# Substitutions in an antibody Fv directed at PqqA binding protein

The starting design was an antibody Fv that rested both of its chains against a largely helical surface of PqqA binding protein. All structures and binding outcomes here were computed predictions, with none measured in an experiment.

Target sequence: MNDPETTPPEIRRDAVPRIARGHRLQFEPAQDCHVLLYPEGMVTLNPSAAEILGRCDGARTVAELCAALSADFGGAAVDDDVHHFLQLARSHGWVTLD

Starting design: VH: QVQLQESGPGLVKPSETLSLTCTVSGFSISKSHLHWVRQAPGKGLEWLGVIGIGGYTNYNTPFTSRLTISVDTSKNQFSLKLSSVTAADTAVYYCARSDLSAIDHWGQGTLVTVSS VL: EIVLTQSPDFQSVTPKEKVTITCRASQSVDSGLHWYQQKPDQSPKLLIKHASTLESGIPSRFSGSGSGTDFTLTINSLEAEDAATYYCQQYYSVIMTFGQGTKLEIK

Numbering runs sequentially along each chain. Binder residues are marked heavy or light, and unmarked residues belong to the target.

Heavy Lys31, His33, Ile53 and Leu100 gathered around the target's Phe73. Heavy Ser101, light Lys49 and light His50 made polar contacts with Asp81, while light CDR3 lay along Thr44 to Asn46.

## Heavy p.Ser101Asn

With heavy p.Ser101Asn, the predicted complex stayed about as stable as before. The asparagine amide took over serine's hydrogen bond from CDR3 to Asp81, exchanging one neutral donor for another. The starting design remained the baseline.

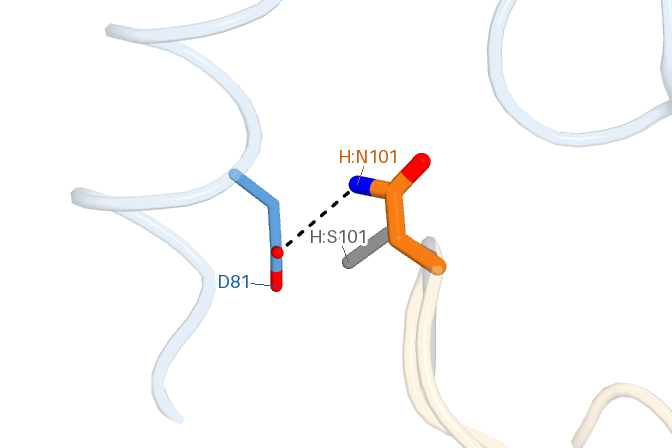
Heavy p.Ser101Asn beside Asp81, with the old side chain gray, the new one orange and the target blue. The close-ups each come from a single predicted structure, whose polar contacts are dashed; the discussion ignores those that don't recur across predictions.

## Light p.Lys49Ile and p.His50Gln

According to the prediction, light p.Lys49Ile with p.His50Gln made the binder far worse at holding the target. The framework lysine had formed a salt bridge with Asp81, and the CDR2 histidine had hydrogen-bonded to it while touching Asp80 and His84. No reliable pose emerged. Lost pairing with Asp81 was a plausible cause, but the substitutions were not separated.

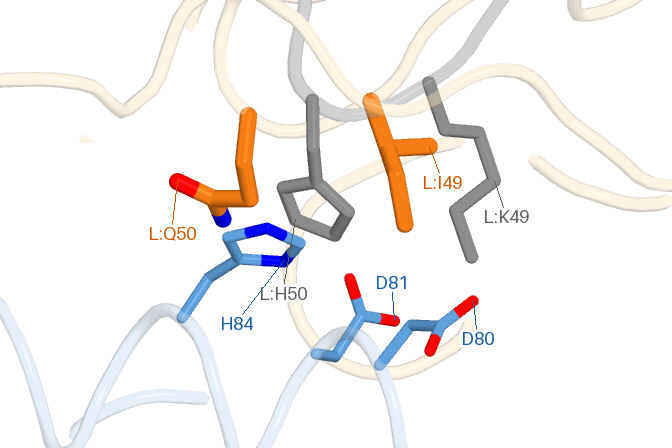
Light p.Lys49Ile and p.His50Gln with Asp80, Asp81 and His84.

## Heavy p.Ser101Arg

It seemed that heavy p.Ser101Arg left predicted affinity far lower. Arginine might have paired with Asp81, serine's former partner, but the binder could not be placed with confidence. Its long, charged side chain may not have fitted.

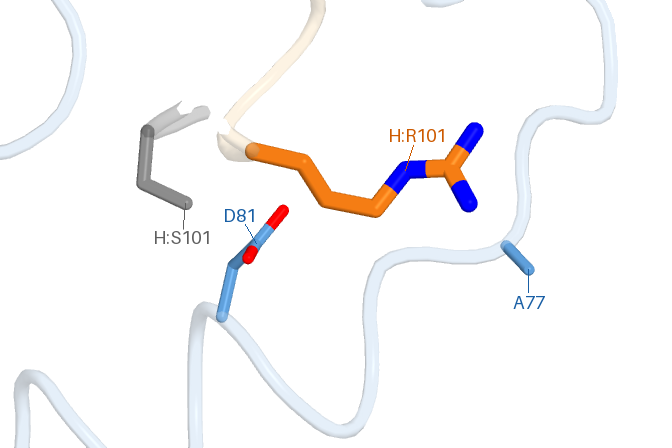
Heavy p.Ser101Arg with Ala77 and Asp81.

## Heavy p.Lys31Trp

Heavy p.Lys31Trp marked a large regression from the baseline in computed binding. The CDR1 lysine had hydrogen-bonded to the Ala71 backbone and lain along Asp72, Phe73 and Gly74. A bulky indole perhaps could not follow that path, though no dependable structure was available to show this.

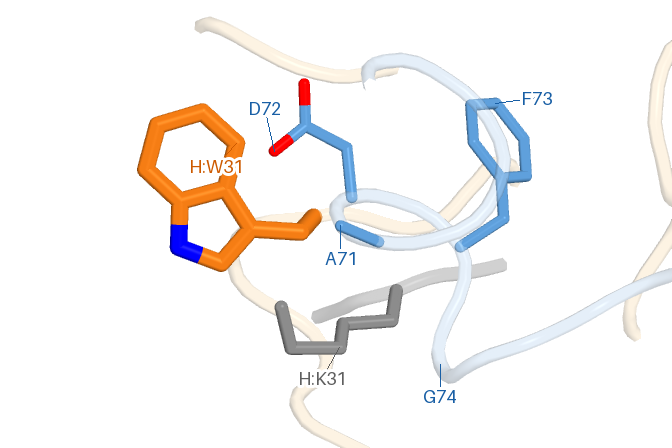
Heavy p.Lys31Trp with Ala71 through Gly74.

## Heavy p.Ser101Thr

In the heavy p.Ser101Thr design, predicted recognition of the target roughly equalled that of the baseline. Threonine kept a hydroxyl and the hydrogen bond to Asp81, and its extra methyl brought no evident benefit.

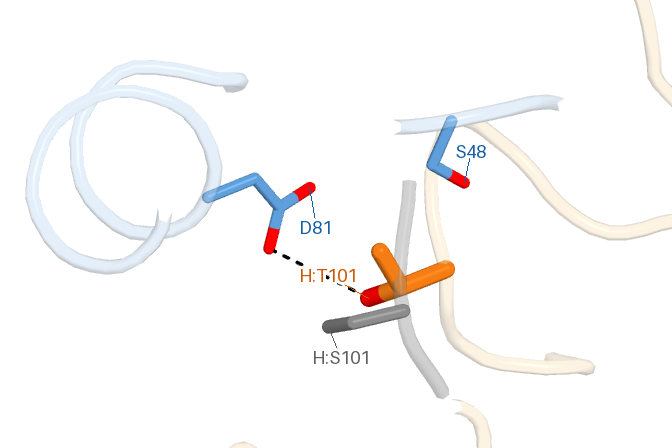
Heavy p.Ser101Thr with Ser48 and Asp81.

## Heavy p.Ser101Met

The heavy p.Ser101Met mutant was expected to bind much as the baseline did. Methionine gave up the hydrogen bond and instead rested against Asp81 and Phe85. Either that bond mattered little or the new packing compensated.

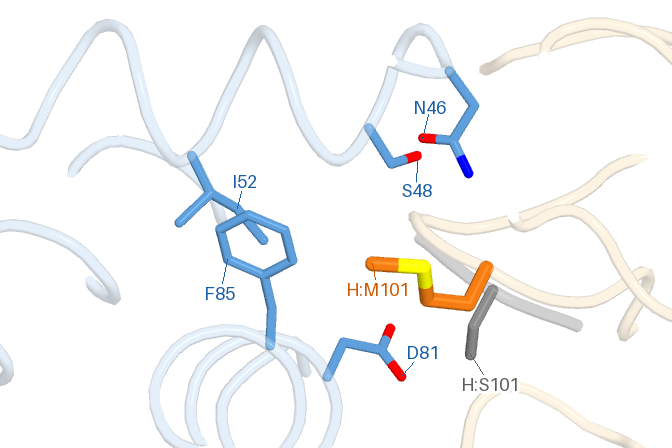
Heavy p.Ser101Met among Asn46, Ser48, Ile52, Asp81 and Phe85.

## Light p.Asp30Tyr

Owing to light p.Asp30Tyr, the modelled complex strengthened greatly. The CDR1 aspartate had touched only Leu88, whereas tyrosine packed against Leu88 and His92 and hydrogen-bonded to the latter. An aromatic ring probably suited the nonpolar leucine better than a carboxylate did. Elsewhere, heavy Ile53 gained contact with Glu51 and Asp72, while heavy Leu100 lost contact with Ile52. This design became the baseline.

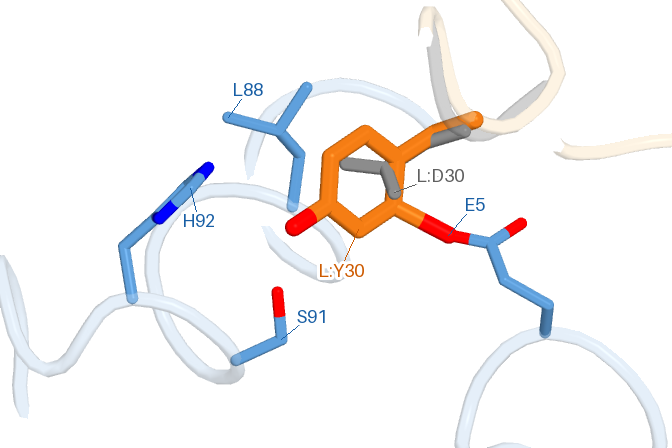
Light p.Asp30Tyr with Leu88, Ser91 and His92.

## Heavy p.His33Ile

According to the prediction, heavy p.His33Ile left the binder much less able to hold the target. Isoleucine preserved the packing against Pro47 and Phe73 but could not reproduce histidine's hydrogen bond to Ser48. Heavy Lys31 also lost its bond to Ala71. Nonpolar contact alone appeared insufficient here.

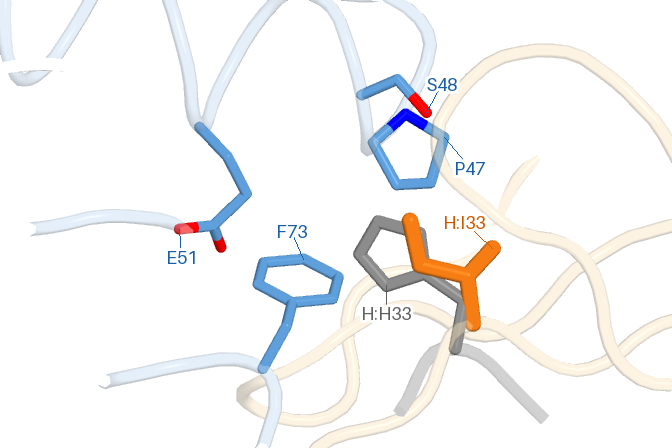
Heavy p.His33Ile with Pro47, Ser48, Glu51 and Phe73.

## Heavy p.Lys31Val

Heavy p.Lys31Val appeared to leave computed affinity much lower. Valine touched Asp72 through Gly74 but lacked lysine's hydrogen bond to Ala71, and heavy Ile53 lost contact with Glu51 and Asp72. Together with the tryptophan result, this suggested a preference for a long, flexible side chain with a charged tip.

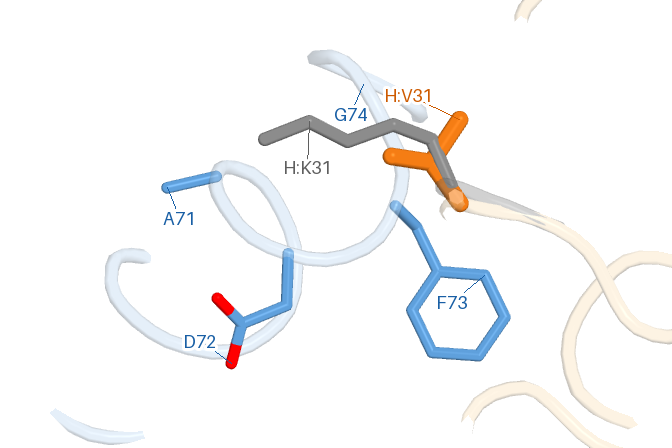
Heavy p.Lys31Val with Ala71 through Gly74.

## Heavy p.Gly54Arg

Heavy p.Gly54Arg registered an improvement on the baseline in predicted binding. The CDR2 glycine had only grazed Glu51, whereas arginine formed salt bridges with both Glu51 and Asp72. These apparently outweighed any repulsion from nearby Arg55. The substitution was carried forward.

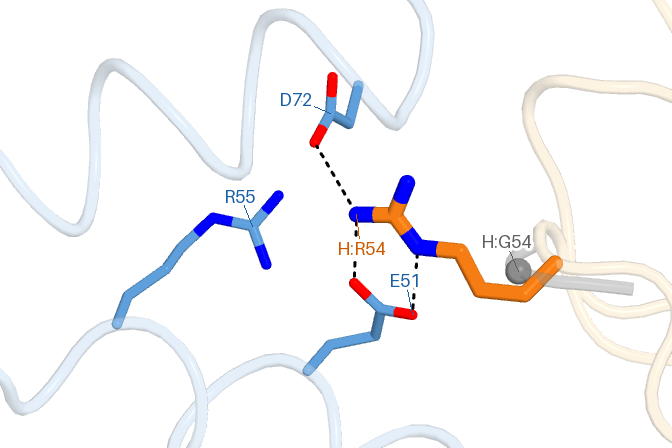
Heavy p.Gly54Arg with Glu51, Arg55 and Asp72.

## Heavy p.Arg54Gly and p.Tyr56Phe

In the design combining heavy p.Arg54Gly and p.Tyr56Phe, modelled recognition was poorer than in the baseline. Returning to glycine removed the salt bridges. Phenylalanine kept tyrosine's contacts with Phe27 and His34 but not with Asp32. The reversion could have explained the decline by itself, leaving the hydroxyl's value uncertain.

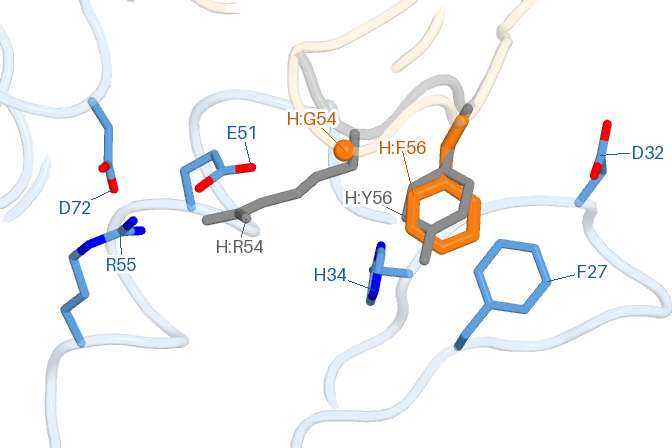
Heavy p.Arg54Gly and p.Tyr56Phe with Phe27, Asp32, His34, Glu51 and Asp72.

## Heavy p.Gly52Ser and p.Asp99Ser

The mutant carrying heavy p.Gly52Ser and p.Asp99Ser was expected to bind more avidly than the baseline. Heavy Ser52 met Pro47, where glycine had made no lasting contact. Heavy Ser99 settled against Phe73, which aspartate had only brushed, and removing a negative charge near Asp81 may have eased repulsion. Heavy Asn58 also gained a hydrogen bond to the Asp32 backbone. Neither substitution could be credited alone, and both entered the baseline.

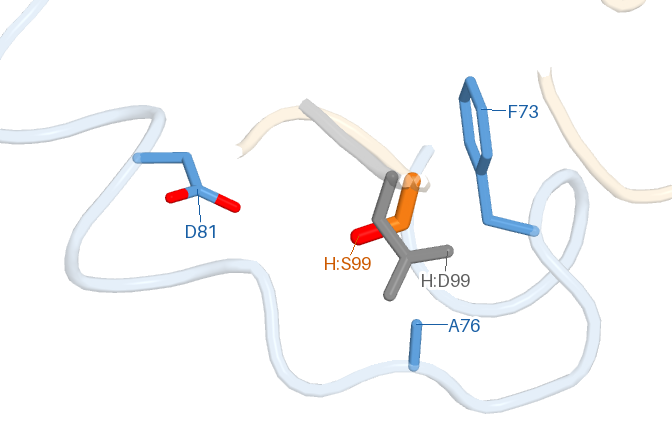
Heavy p.Asp99Ser with Phe73, Ala76 and Asp81.

## Heavy p.Ile53Pro and light p.Tyr92Ser

Owing to heavy p.Ile53Pro with light p.Tyr92Ser, the predicted complex weakened. Proline retained isoleucine's contact with Phe73 but lost Glu51 and Asp72. Serine gave up tyrosine's packing against Leu88 and its backbone hydrogen bond to Asn46. The links from heavy His33 to Ser48 and from heavy Arg54 to Asp72 also disappeared. Either substitution, or both, could have been responsible.

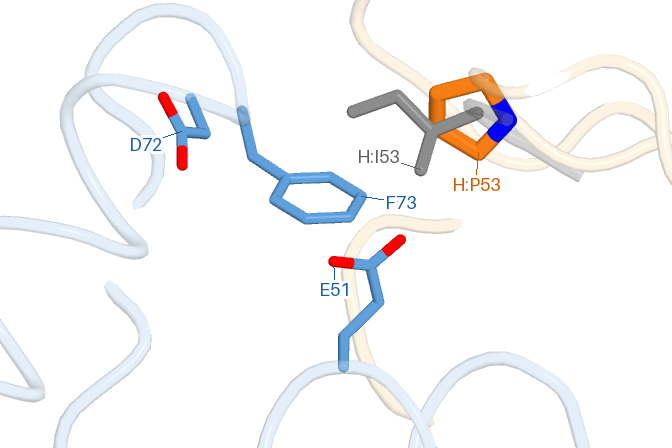
Heavy p.Ile53Pro with Glu51, Asp72 and Phe73.

## Heavy p.Ser99Asn and light p.Ser93Gly

According to the prediction, heavy p.Ser99Asn with light p.Ser93Gly made the binder no better or worse at holding the target. Asparagine kept the Phe73 contact, reached Ala76 and formed a backbone hydrogen bond to Ser48. The glycine backbone bonded to Asn46, which serine had scarcely touched. The added contacts brought no clear gain, and neither substitution was kept.

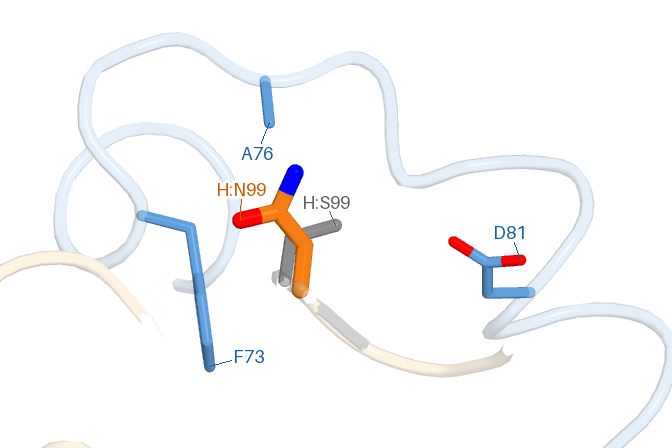
Heavy p.Ser99Asn with Phe73, Ala76 and Asp81.

## Heavy p.Ser101Thr on the updated baseline

It seemed that heavy p.Ser101Thr again left predicted affinity about where it was. Threonine hydrogen-bonded to Asp81, which serine by then only skimmed. Possibly offsetting this, heavy His33 lost its bond to Ser48, heavy Arg54 its bridge to Asp72, and heavy Tyr56 its contact with His34. Serine was retained.

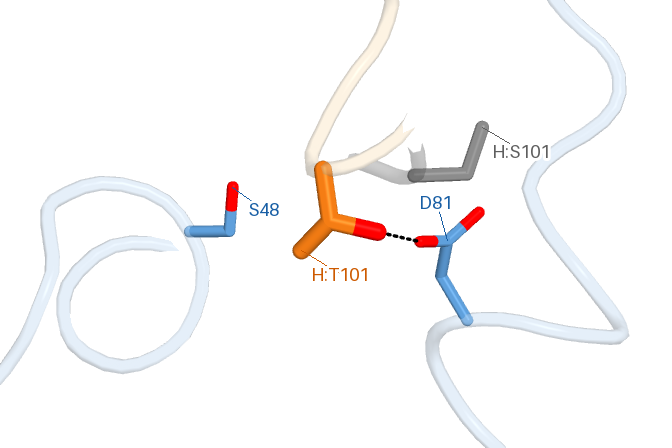
Heavy p.Ser101Thr beside Ser48 and Asp81.

## Light p.Tyr92Phe

Light p.Tyr92Phe registered essentially no change from the baseline in computed binding. Phenylalanine preserved both the packing against Leu88 and the backbone hydrogen bond to Asn46, so the hydroxyl appeared dispensable in this setting. The baseline kept tyrosine.

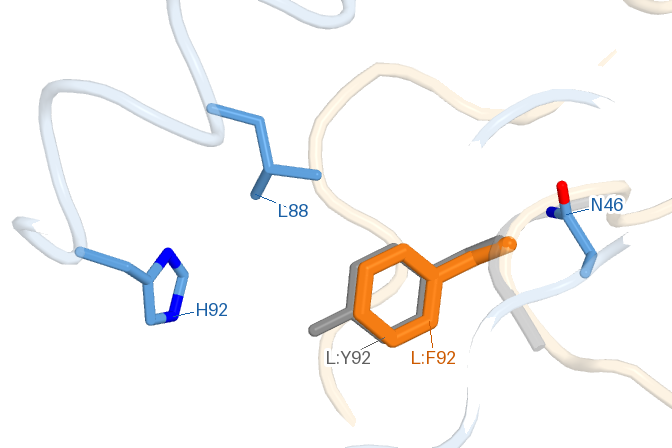
Light p.Tyr92Phe with Asn46, Leu88 and His92.

## Heavy p.Leu100Gln and light p.Ser31Val

In the design with heavy p.Leu100Gln and light p.Ser31Val, predicted recognition was far poorer than in the baseline. The leucine had occupied a largely nonpolar patch including Ile52, Leu69, Phe73 and Val78, and the serine had hydrogen-bonded to His84. No trustworthy pose was obtained. Placing an amide in that patch, removing the hydroxyl, or both may have caused the loss.

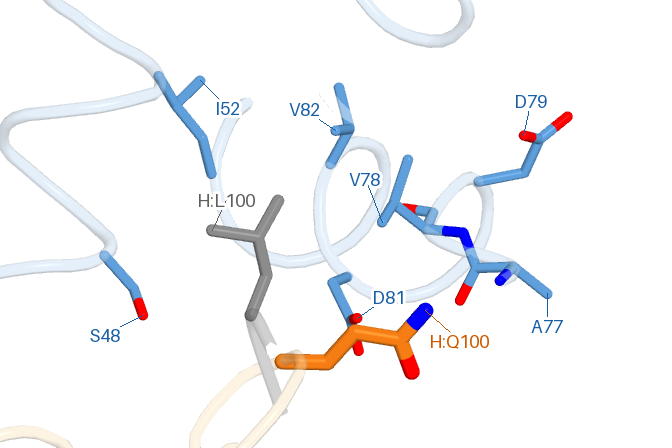
Heavy p.Leu100Gln laid onto the earlier design's pose, with Ser48, Ile52, Val78 and Asp81.

## The best design and what the target favored

The best design carried light p.Asp30Tyr with heavy p.Gly52Ser, p.Gly54Arg and p.Asp99Ser. Its interface was confidently modelled, and its predicted binding was far better than that of the starting design.

Final sequence: VH: QVQLQESGPGLVKPSETLSLTCTVSGFSISKSHLHWVRQAPGKGLEWLGVISIRGYTNYNTPFTSRLTISVDTSKNQFSLKLSSVTAADTAVYYCARSSLSAIDHWGQGTLVTVSS VL: EIVLTQSPDFQSVTPKEKVTITCRASQSVYSGLHWYQQKPDQSPKLLIKHASTLESGIPSRFSGSGSGTDFTLTINSLEAEDAATYYCQQYYSVIMTFGQGTKLEIK

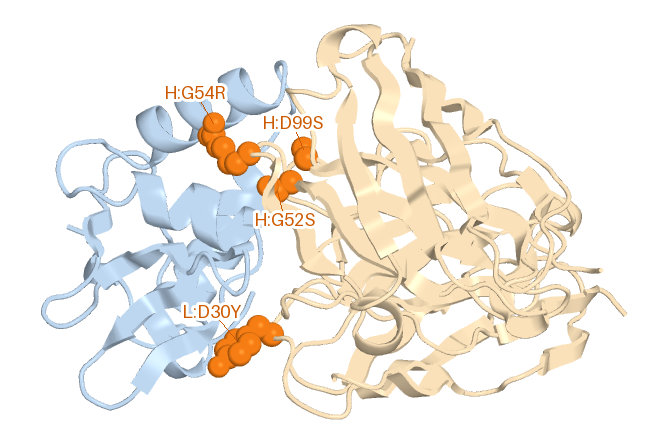
The whole final complex, with the target pale blue, the binder pale orange and side chains that differ from the start as orange spheres.

The predictions favored a heavy chain that surrounded Phe73 with nonpolar heavy Ile53 and Leu100, flexible heavy Lys31, and heavy His33 bonded to Ser48. The clearest gains came from light Tyr30, an aromatic against Leu88 and His92, and heavy Arg54, a positive charge between Glu51 and Asp72. Serines at heavy 52 and 99 helped as a pair. Heavy 101 tolerated several uncharged residues, and light 92 accepted either tyrosine or phenylalanine.

The predictions disfavored arginine at heavy 101, tryptophan or valine at heavy 31, and isoleucine at heavy 33. On the less specific evidence of paired substitutions, they also argued against proline at heavy 53, serine at light 92, a polar residue at heavy 100, and replacing light Ser31, Lys49 or His50 beside the target's Asp81 and His84.